Client: This site on the DNA mismatch repair protein MutT from Bacillota mixes aromatic rings, acidic side chains and loop backbone. How does a 63-residue minibinder cover the greasy parts while giving the polar groups partners in place of water?

The target is: MAREIKAELTNMCMIYRGNEVLVQCRTPEKGWPGVTFPGGHVEPGESITQSVIREVREETGLTLDHPVLCGIKDWIEDDGSRYIVFLYKCSTFSGELKSSEEGEVFWVNRAGLPGMNLSSGMEETFEVFFNDGISELSYFREDPDNDWRIVLE

The starting binder is: GLTDEELKELFREFLAAYRELMARAGEEDREELARAFIATLAVFAEAFKRLRGPEAASEGMRV

Predicted complex (target, then binder):
């Protein structure tokens, strides 16, 4: 009981081929209009990896083959719960690309990503995806009025 | 001034236009259109940031 905390478990997957990555622009109801990667919540009864495969298929039409966990992004919410994003990469997949009600998906050259990061969270998240020496992105603040501090490990 | 609902509608119209452009684009044009699309997203992102305020930055962290 004292060791248990409430957590919100989610995932995000960088799907890539050569120098291209698959990006998603979600509908404005879901947040900032900007570049992100496909992802969603871990549901009861599935493994975290299974949730990645399911979310990617739902959002992109692609069936991933052996996505690999490369890191996590996490922080403590104001209510004390932990928000956790399991970060995956995958370069082996099949199926035909199609967008969903979640938003448009399309291939972009990864060289253009640093100059086009529209989300305050995605720029630092790219560090985990693109730097093998970094496997965790954490956000900290002591007070809701403070800016978030980031730690890359 | 511009409301959150008005800005969301403008963004939906932008996405619809982009979808139409990409449906008609040849392969050699698709990369350029994708770059232009990403650049235009910066305008909407700034507009939403100004309208929704600092709490929206923490929402950008979430999936």

Consultant: The structures and binding effects here are plausible, but all are computed rather than measured. Each candidate carries swaps in the binder and is compared with the reference, the best design so far.

Client: Does Phe44Gly/Met61Phe tend to improve or spoil binding?

Consultant: Neither, by prediction, so the reference stays. Binder position 44 only grazes the target with or without its ring. Phe61 keeps methionine's contacts with target Trp75, Tyr139 and Trp148 and adds Ser120 and Gly121, suggesting that this aromatic patch accepts either hydrophobic side chain.

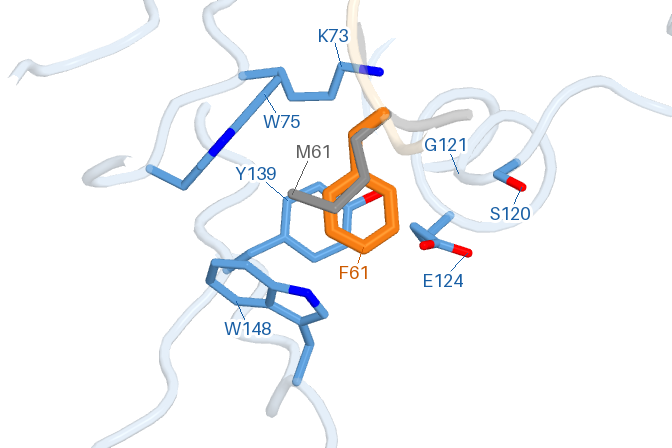
Met61Phe is shown with the old side chain gray, the new one orange, and target residues including Trp75, Tyr139 and Trp148 blue. Here and below, any dashes link polar atoms that lie close in one sampled model; the text counts only contacts that most of the models share.

Client: Does Ala57Asn/Arg62Asn weaken or strengthen the association?

Consultant: It weakens the predicted association, and the binder cannot be placed reliably. In the reference, Ala57 hardly meets the target, while Arg62 rests on target Trp75 and Tyr83 and forms a salt bridge with Glu77. Losing that charge may matter, but the swaps are not separated.

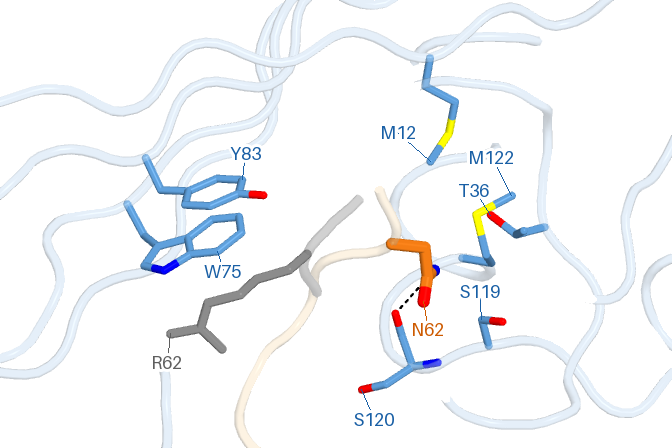
Arg62Asn is shown with target Met12, Trp75 and Tyr83.

Client: Would Ile38Val/Met61Arg lose grip on the target?

Consultant: Yes, its grip is expected to loosen, with no dependable pose. Binder Ile38 normally touches target Phe106 and Met116, and Met61 lies in the aromatic patch. Shortening the former or burying a charge at the latter could be responsible.

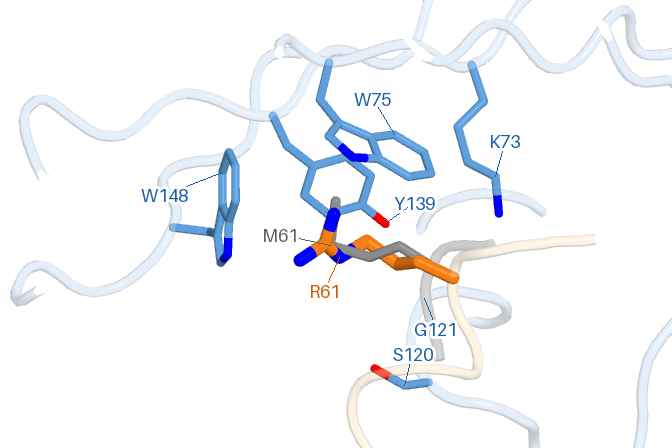
Met61Arg is shown with target Lys73, Trp75, Tyr139 and Trp148.

Client: Does Leu15Arg/Val63Ile make it bind better?

Consultant: Yes, predicted binding goes up, and this becomes the reference. On helix 1, Leu15 has no steady partner, whereas Arg15 forms a salt bridge with target Glu104 and a hydrogen bond to the Ser100 backbone. At the binder's tip, Ile63 keeps valine's contacts with target Thr10, Gly39, Gly40 and Val85, and also reaches Met12. Both swaps may contribute.

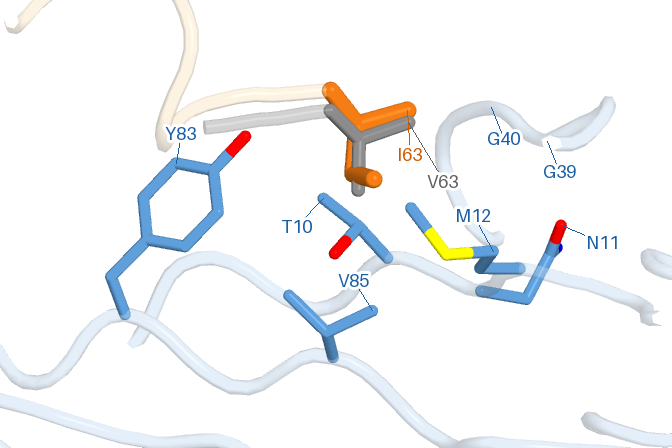
Val63Ile is shown with target Thr10, Met12, Gly39, Gly40 and Val85.

Client: Which way does Arg52Lys shift affinity?

Consultant: Downward, in the prediction. Arg52 on helix 2 lies against target Trp32, while lysine finds no lasting contact. Since the charge is unchanged, arginine's flat guanidinium group probably suits the ring better.

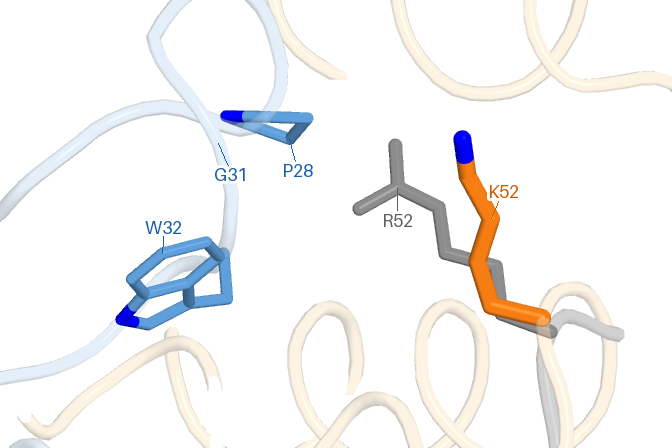
Arg52Lys is shown with target Pro28, Gly31 and Trp32.

Client: Evaluate Arg15Met: better binder, worse, or equivalent?

Consultant: A worse binder, as modelled. Methionine touches target Cys25 and Glu104 but gives up the salt bridge and the hydrogen bond to Ser100. Nonpolar contact seems a poor replacement for these polar links.

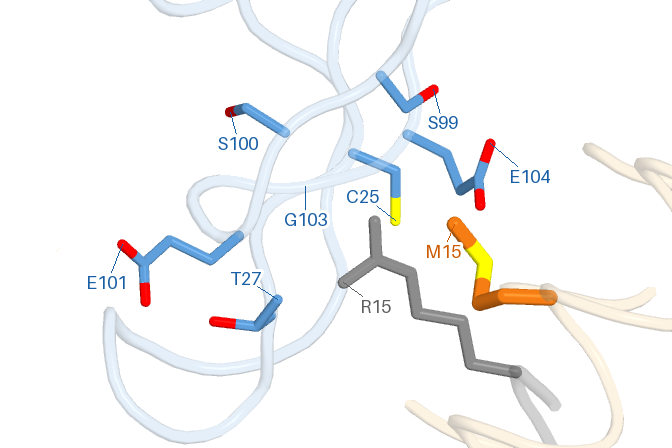
Arg15Met is shown with target Cys25, Ser100 and Glu104.

Client: Would Phe37Asp/Met61Ile improve binding or spoil it?

Consultant: It is predicted to spoil it badly, leaving no trustworthy pose. Phe37 on helix 2 covers target Cys25, Glu104 and Phe106. Aspartate would remove the ring and put a negative charge near that glutamate, though branched Ile61 may also fit its aromatic patch poorly.

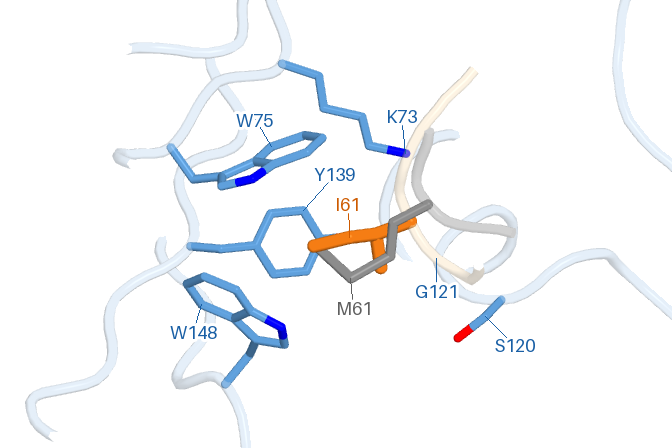
Met61Ile is shown with target Trp75, Tyr139 and Trp148.

Client: Is the association stronger or weaker with Ala45Asp/Ser58Asn?

Consultant: Weaker, by prediction. Both original side chains only brush the target. Asp45 on helix 2 gains a hydrogen bond to target Asn117, Asn58 on helix 3 has no stable partner, and binder Lys8 loses target Pro28. Stripping water from aspartate might cost more than its bond repays, but the contacts do not settle the cause.

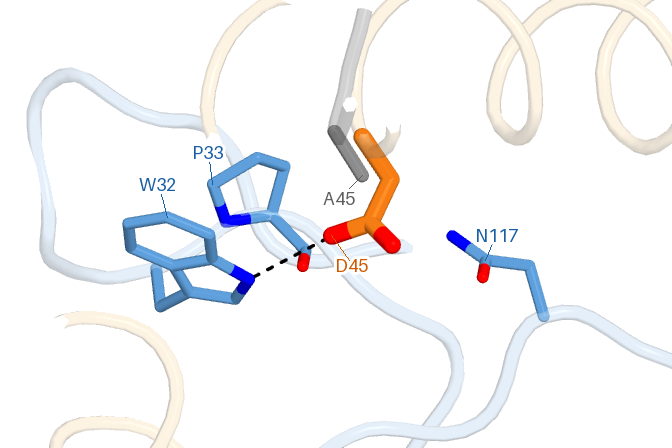
Ala45Asp is shown with target Trp32, Pro33 and Asn117.

Client: Would the grip loosen with Tyr18Met/Phe48Ile?

Consultant: Yes, the computed grip loosens greatly, and the binder's placement becomes uncertain. Tyr18 on helix 1 lies against target Glu104 and Phe106, and Phe48 on helix 2 against target Pro28, Trp32 and Pro33. Flat rings suit prolines and other aromatics, so either loss could hurt.

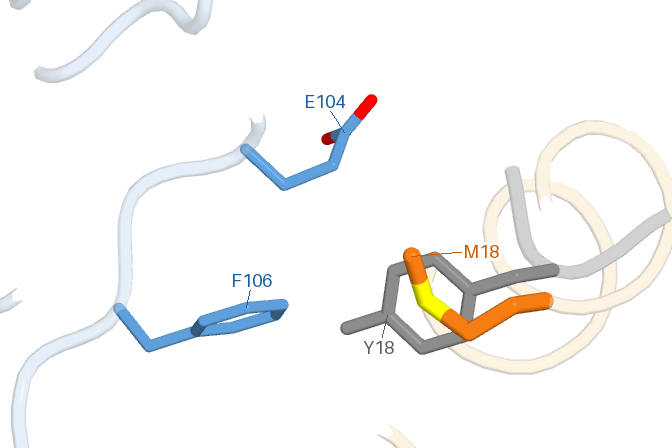
Tyr18Met is shown with target Glu104 and Phe106.

Client: Does Arg15Asn help it bind?

Consultant: No, it is expected to bind worse. Asparagine still touches target Glu104, but lacks the salt bridge and the bond to the Ser100 backbone. Together with the methionine result, this suggests that the position needs arginine's reach and charge.

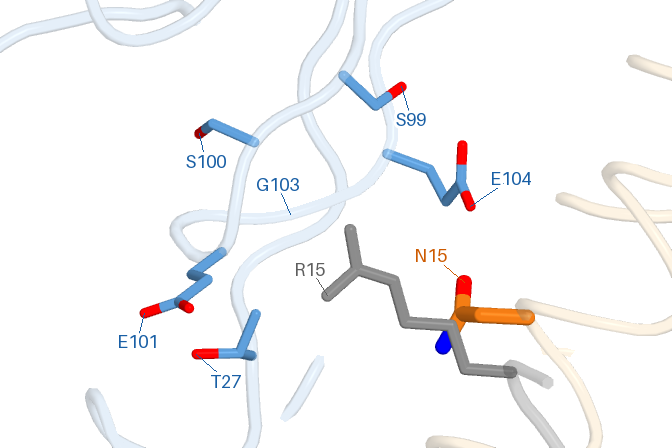
Arg15Asn is shown with target Ser100, Gly103 and Glu104.

Client: Predict the direction in which Ala45Met shifts affinity.

Consultant: Neither direction; predicted affinity is about unchanged, so alanine stays. Methionine settles against target Pro33, Gly34 and Asn117, where alanine makes little contact, while binder Ala42 loses its contact with target Asn117. There seems to be room here, but no reward for filling it.

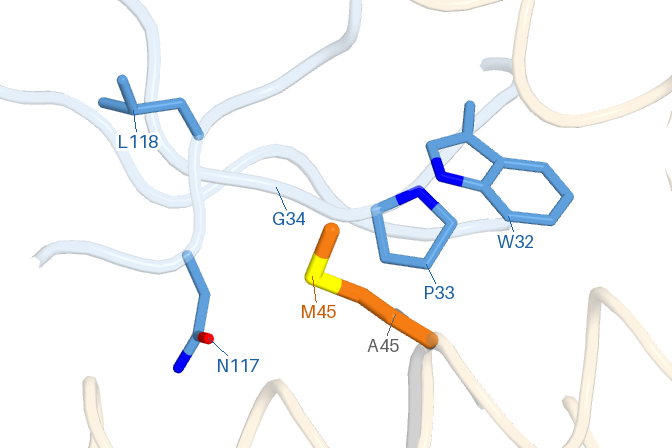
Ala45Met is shown with target Pro33, Gly34 and Asn117.

Client: Is Leu41Tyr better, worse, or equivalent?

Consultant: A far better binder by prediction, and the new reference. Leu41 on helix 2 touches target Cys25 and Gly34. Tyrosine keeps those, adds Arg26 and Val35, and hydrogen-bonds to the backbone of Arg26 and Gly34. The gain plausibly comes from a ring that fills the space while satisfying loop backbone, which leucine's side chain cannot do.

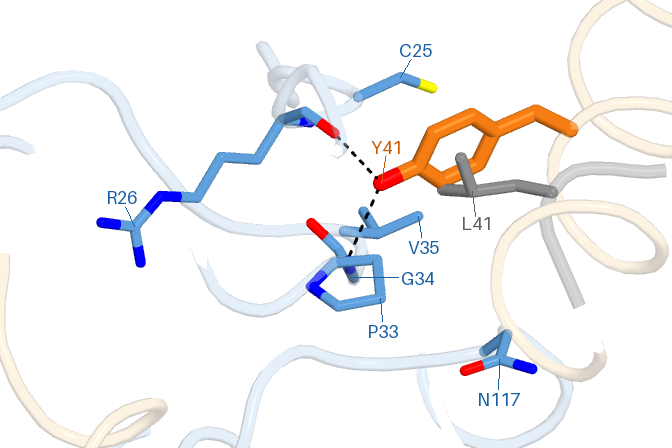
Leu41Tyr is shown with target Cys25, Arg26, Gly34 and Val35.

Client: Does Arg62Lys tend to improve or spoil binding?

Consultant: It seems to do neither in the prediction, so arginine stays. In the binder's tail, lysine loses the salt bridge to target Glu8 but keeps the one to Glu77 and the contact with Tyr83. Either long, positive side chain apparently serves.

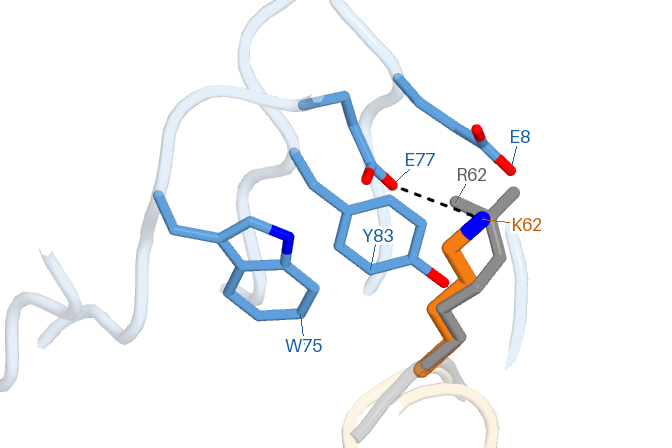
Arg62Lys is shown with target Glu8, Trp75, Glu77 and Tyr83.

Client: Does Ala56Leu weaken or strengthen the association?

Consultant: Neither, as modelled, and it is not kept. Ala56 on helix 3 touches target Trp32, whereas the larger leucine makes no consistent contact. That small contact probably contributes little.

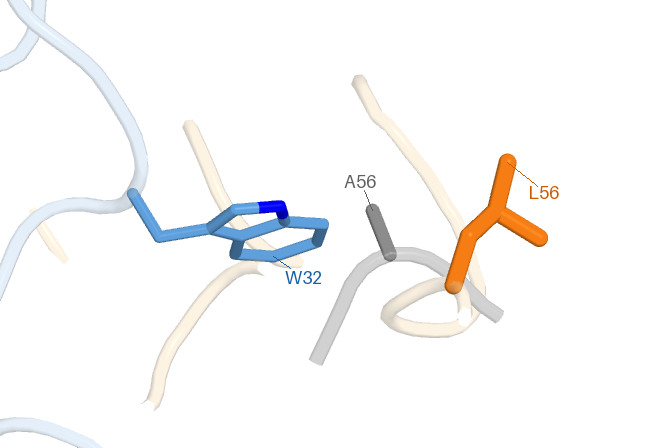
Ala56Leu is shown with target Trp32.

Client: Would Tyr41His/Ala56Gly lose grip?

Consultant: No, its predicted grip stays about the same, and the reference stands. His41 keeps the hydrogen bond to the backbone of target Arg26 but not Gly34, and Gly56 lets go of target Trp32. A polar ring reaching the Arg26 backbone may be the feature that counts.

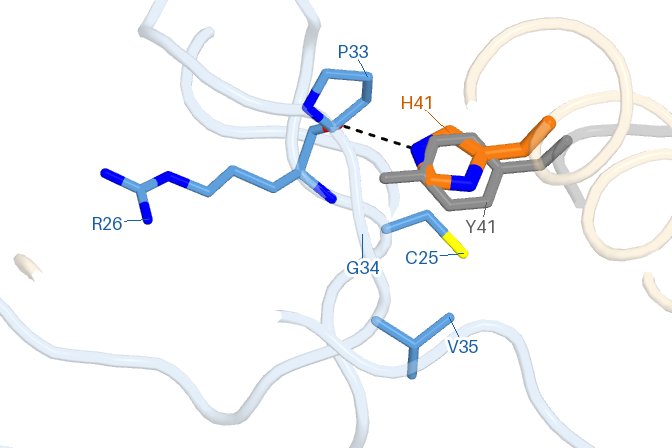
Tyr41His is shown with target Cys25, Arg26, Pro33 and Gly34.

Client: Which way does Arg12Ala/Phe37Leu move affinity?

Consultant: Sharply downward, by prediction, with no reliable pose. The swaps remove helix 1's salt bridge to target Glu29 and the ring against target Cys25, Glu104 and Phe106. Both candidates lacking a ring at binder position 37 fare badly, but each carries another swap, so the blame is uncertain.

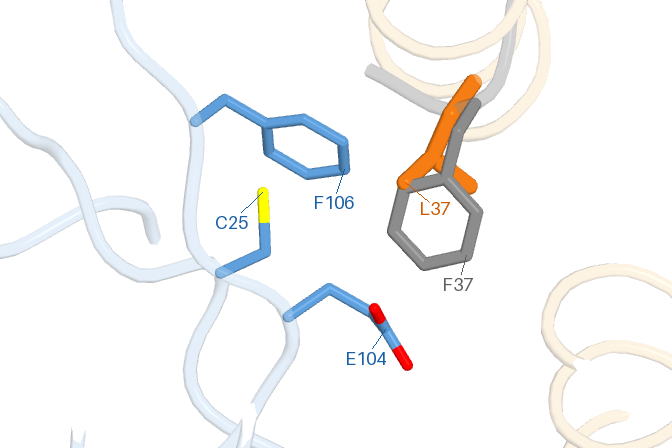
Phe37Leu, laid onto the earlier design's pose, is shown with target Cys25, Glu104 and Phe106.

Client: Does Arg62Ile/Ile63Gln make it bind better?

Consultant: No, computed binding is far worse, and no clear placement emerges. Ile62 cannot form arginine's salt bridges with target Glu8 and Glu77. Gln63 would bring a polar amide to the largely nonpolar spot around target Met12 and Val85. Either could unseat the tail.

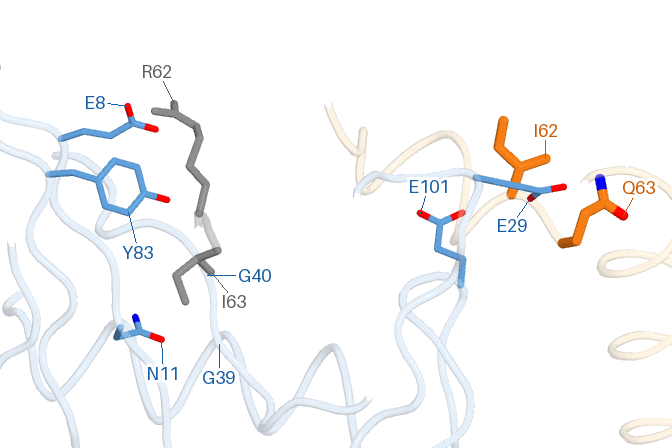
Arg62Ile/Ile63Gln, laid onto the earlier design's pose, is shown with target Glu8, Gly39, Gly40 and Tyr83.

Client: Evaluate Ala34Lys/Phe37Tyr: better, worse, or equivalent?

Consultant: A better binder, as predicted, and both swaps are kept. These helix 2 positions retain their partners: target Phe106 for Lys34, and target Cys25, Glu104 and Phe106 for Tyr37. Small shifts occur elsewhere, such as binder Phe11 regaining target Thr27, but the contacts neither clearly explain the gain nor single out a swap.

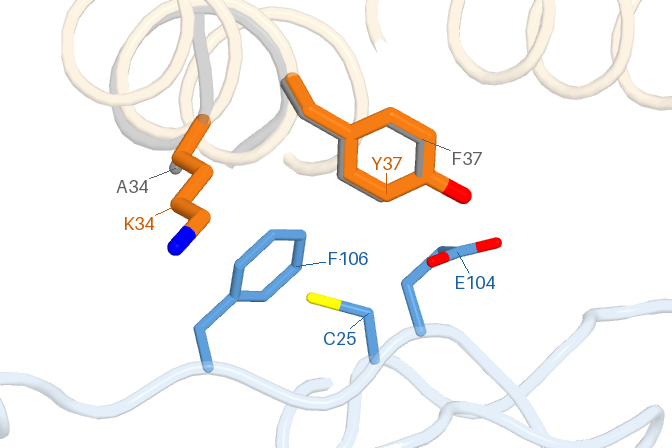
Ala34Lys/Phe37Tyr is shown with target Cys25, Glu104 and Phe106.

Client: Which design ranks highest overall?

Consultant: The one carrying Leu15Arg/Ala34Lys/Phe37Tyr/Leu41Tyr/Val63Ile. It is predicted to bind far better than the start, with a confidently modelled interface.

Its sequence is: GLTDEELKELFREFRAAYRELMARAGEEDREELKRAYIATYAVFAEAFKRLRGPEAASEGMRI

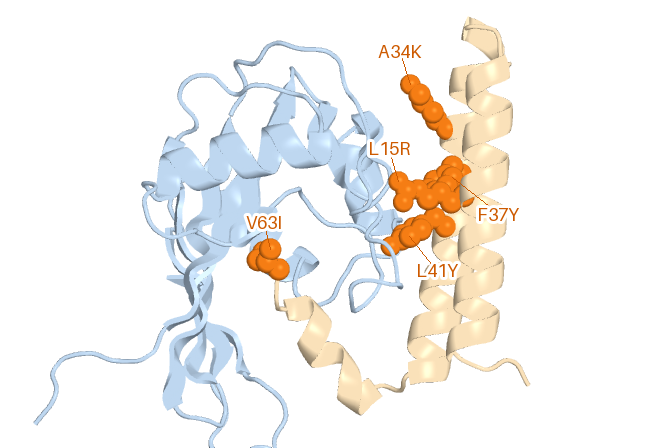
The whole final complex is shown with the target pale blue, the binder pale orange, and side chains that differ from the start as orange spheres.

Client: So what does this target want from a binder?

Consultant: Most clearly, the predictions favor a hydrogen-bonding ring at binder position 41, tyrosine or perhaps histidine, facing the backbone of target Arg26. They also favor arginine at 15 for target Glu104 and Ser100, and arginine at 52 against target Trp32.

On weaker evidence, mostly from paired swaps, they favor aromatic rings at binder positions 18, 37 and 48, with Tyr37 accompanied by Lys34, and Arg12 opposite target Glu29. The binder's end does well with methionine or phenylalanine at 61, arginine or lysine at 62, and a branched hydrophobic residue such as isoleucine at 63.

They argue against removing those rings or positive charges, placing aspartate at binder position 37 or 45, or making 61 or 63 polar. Extra bulk at 45 or 56 brings no predicted benefit.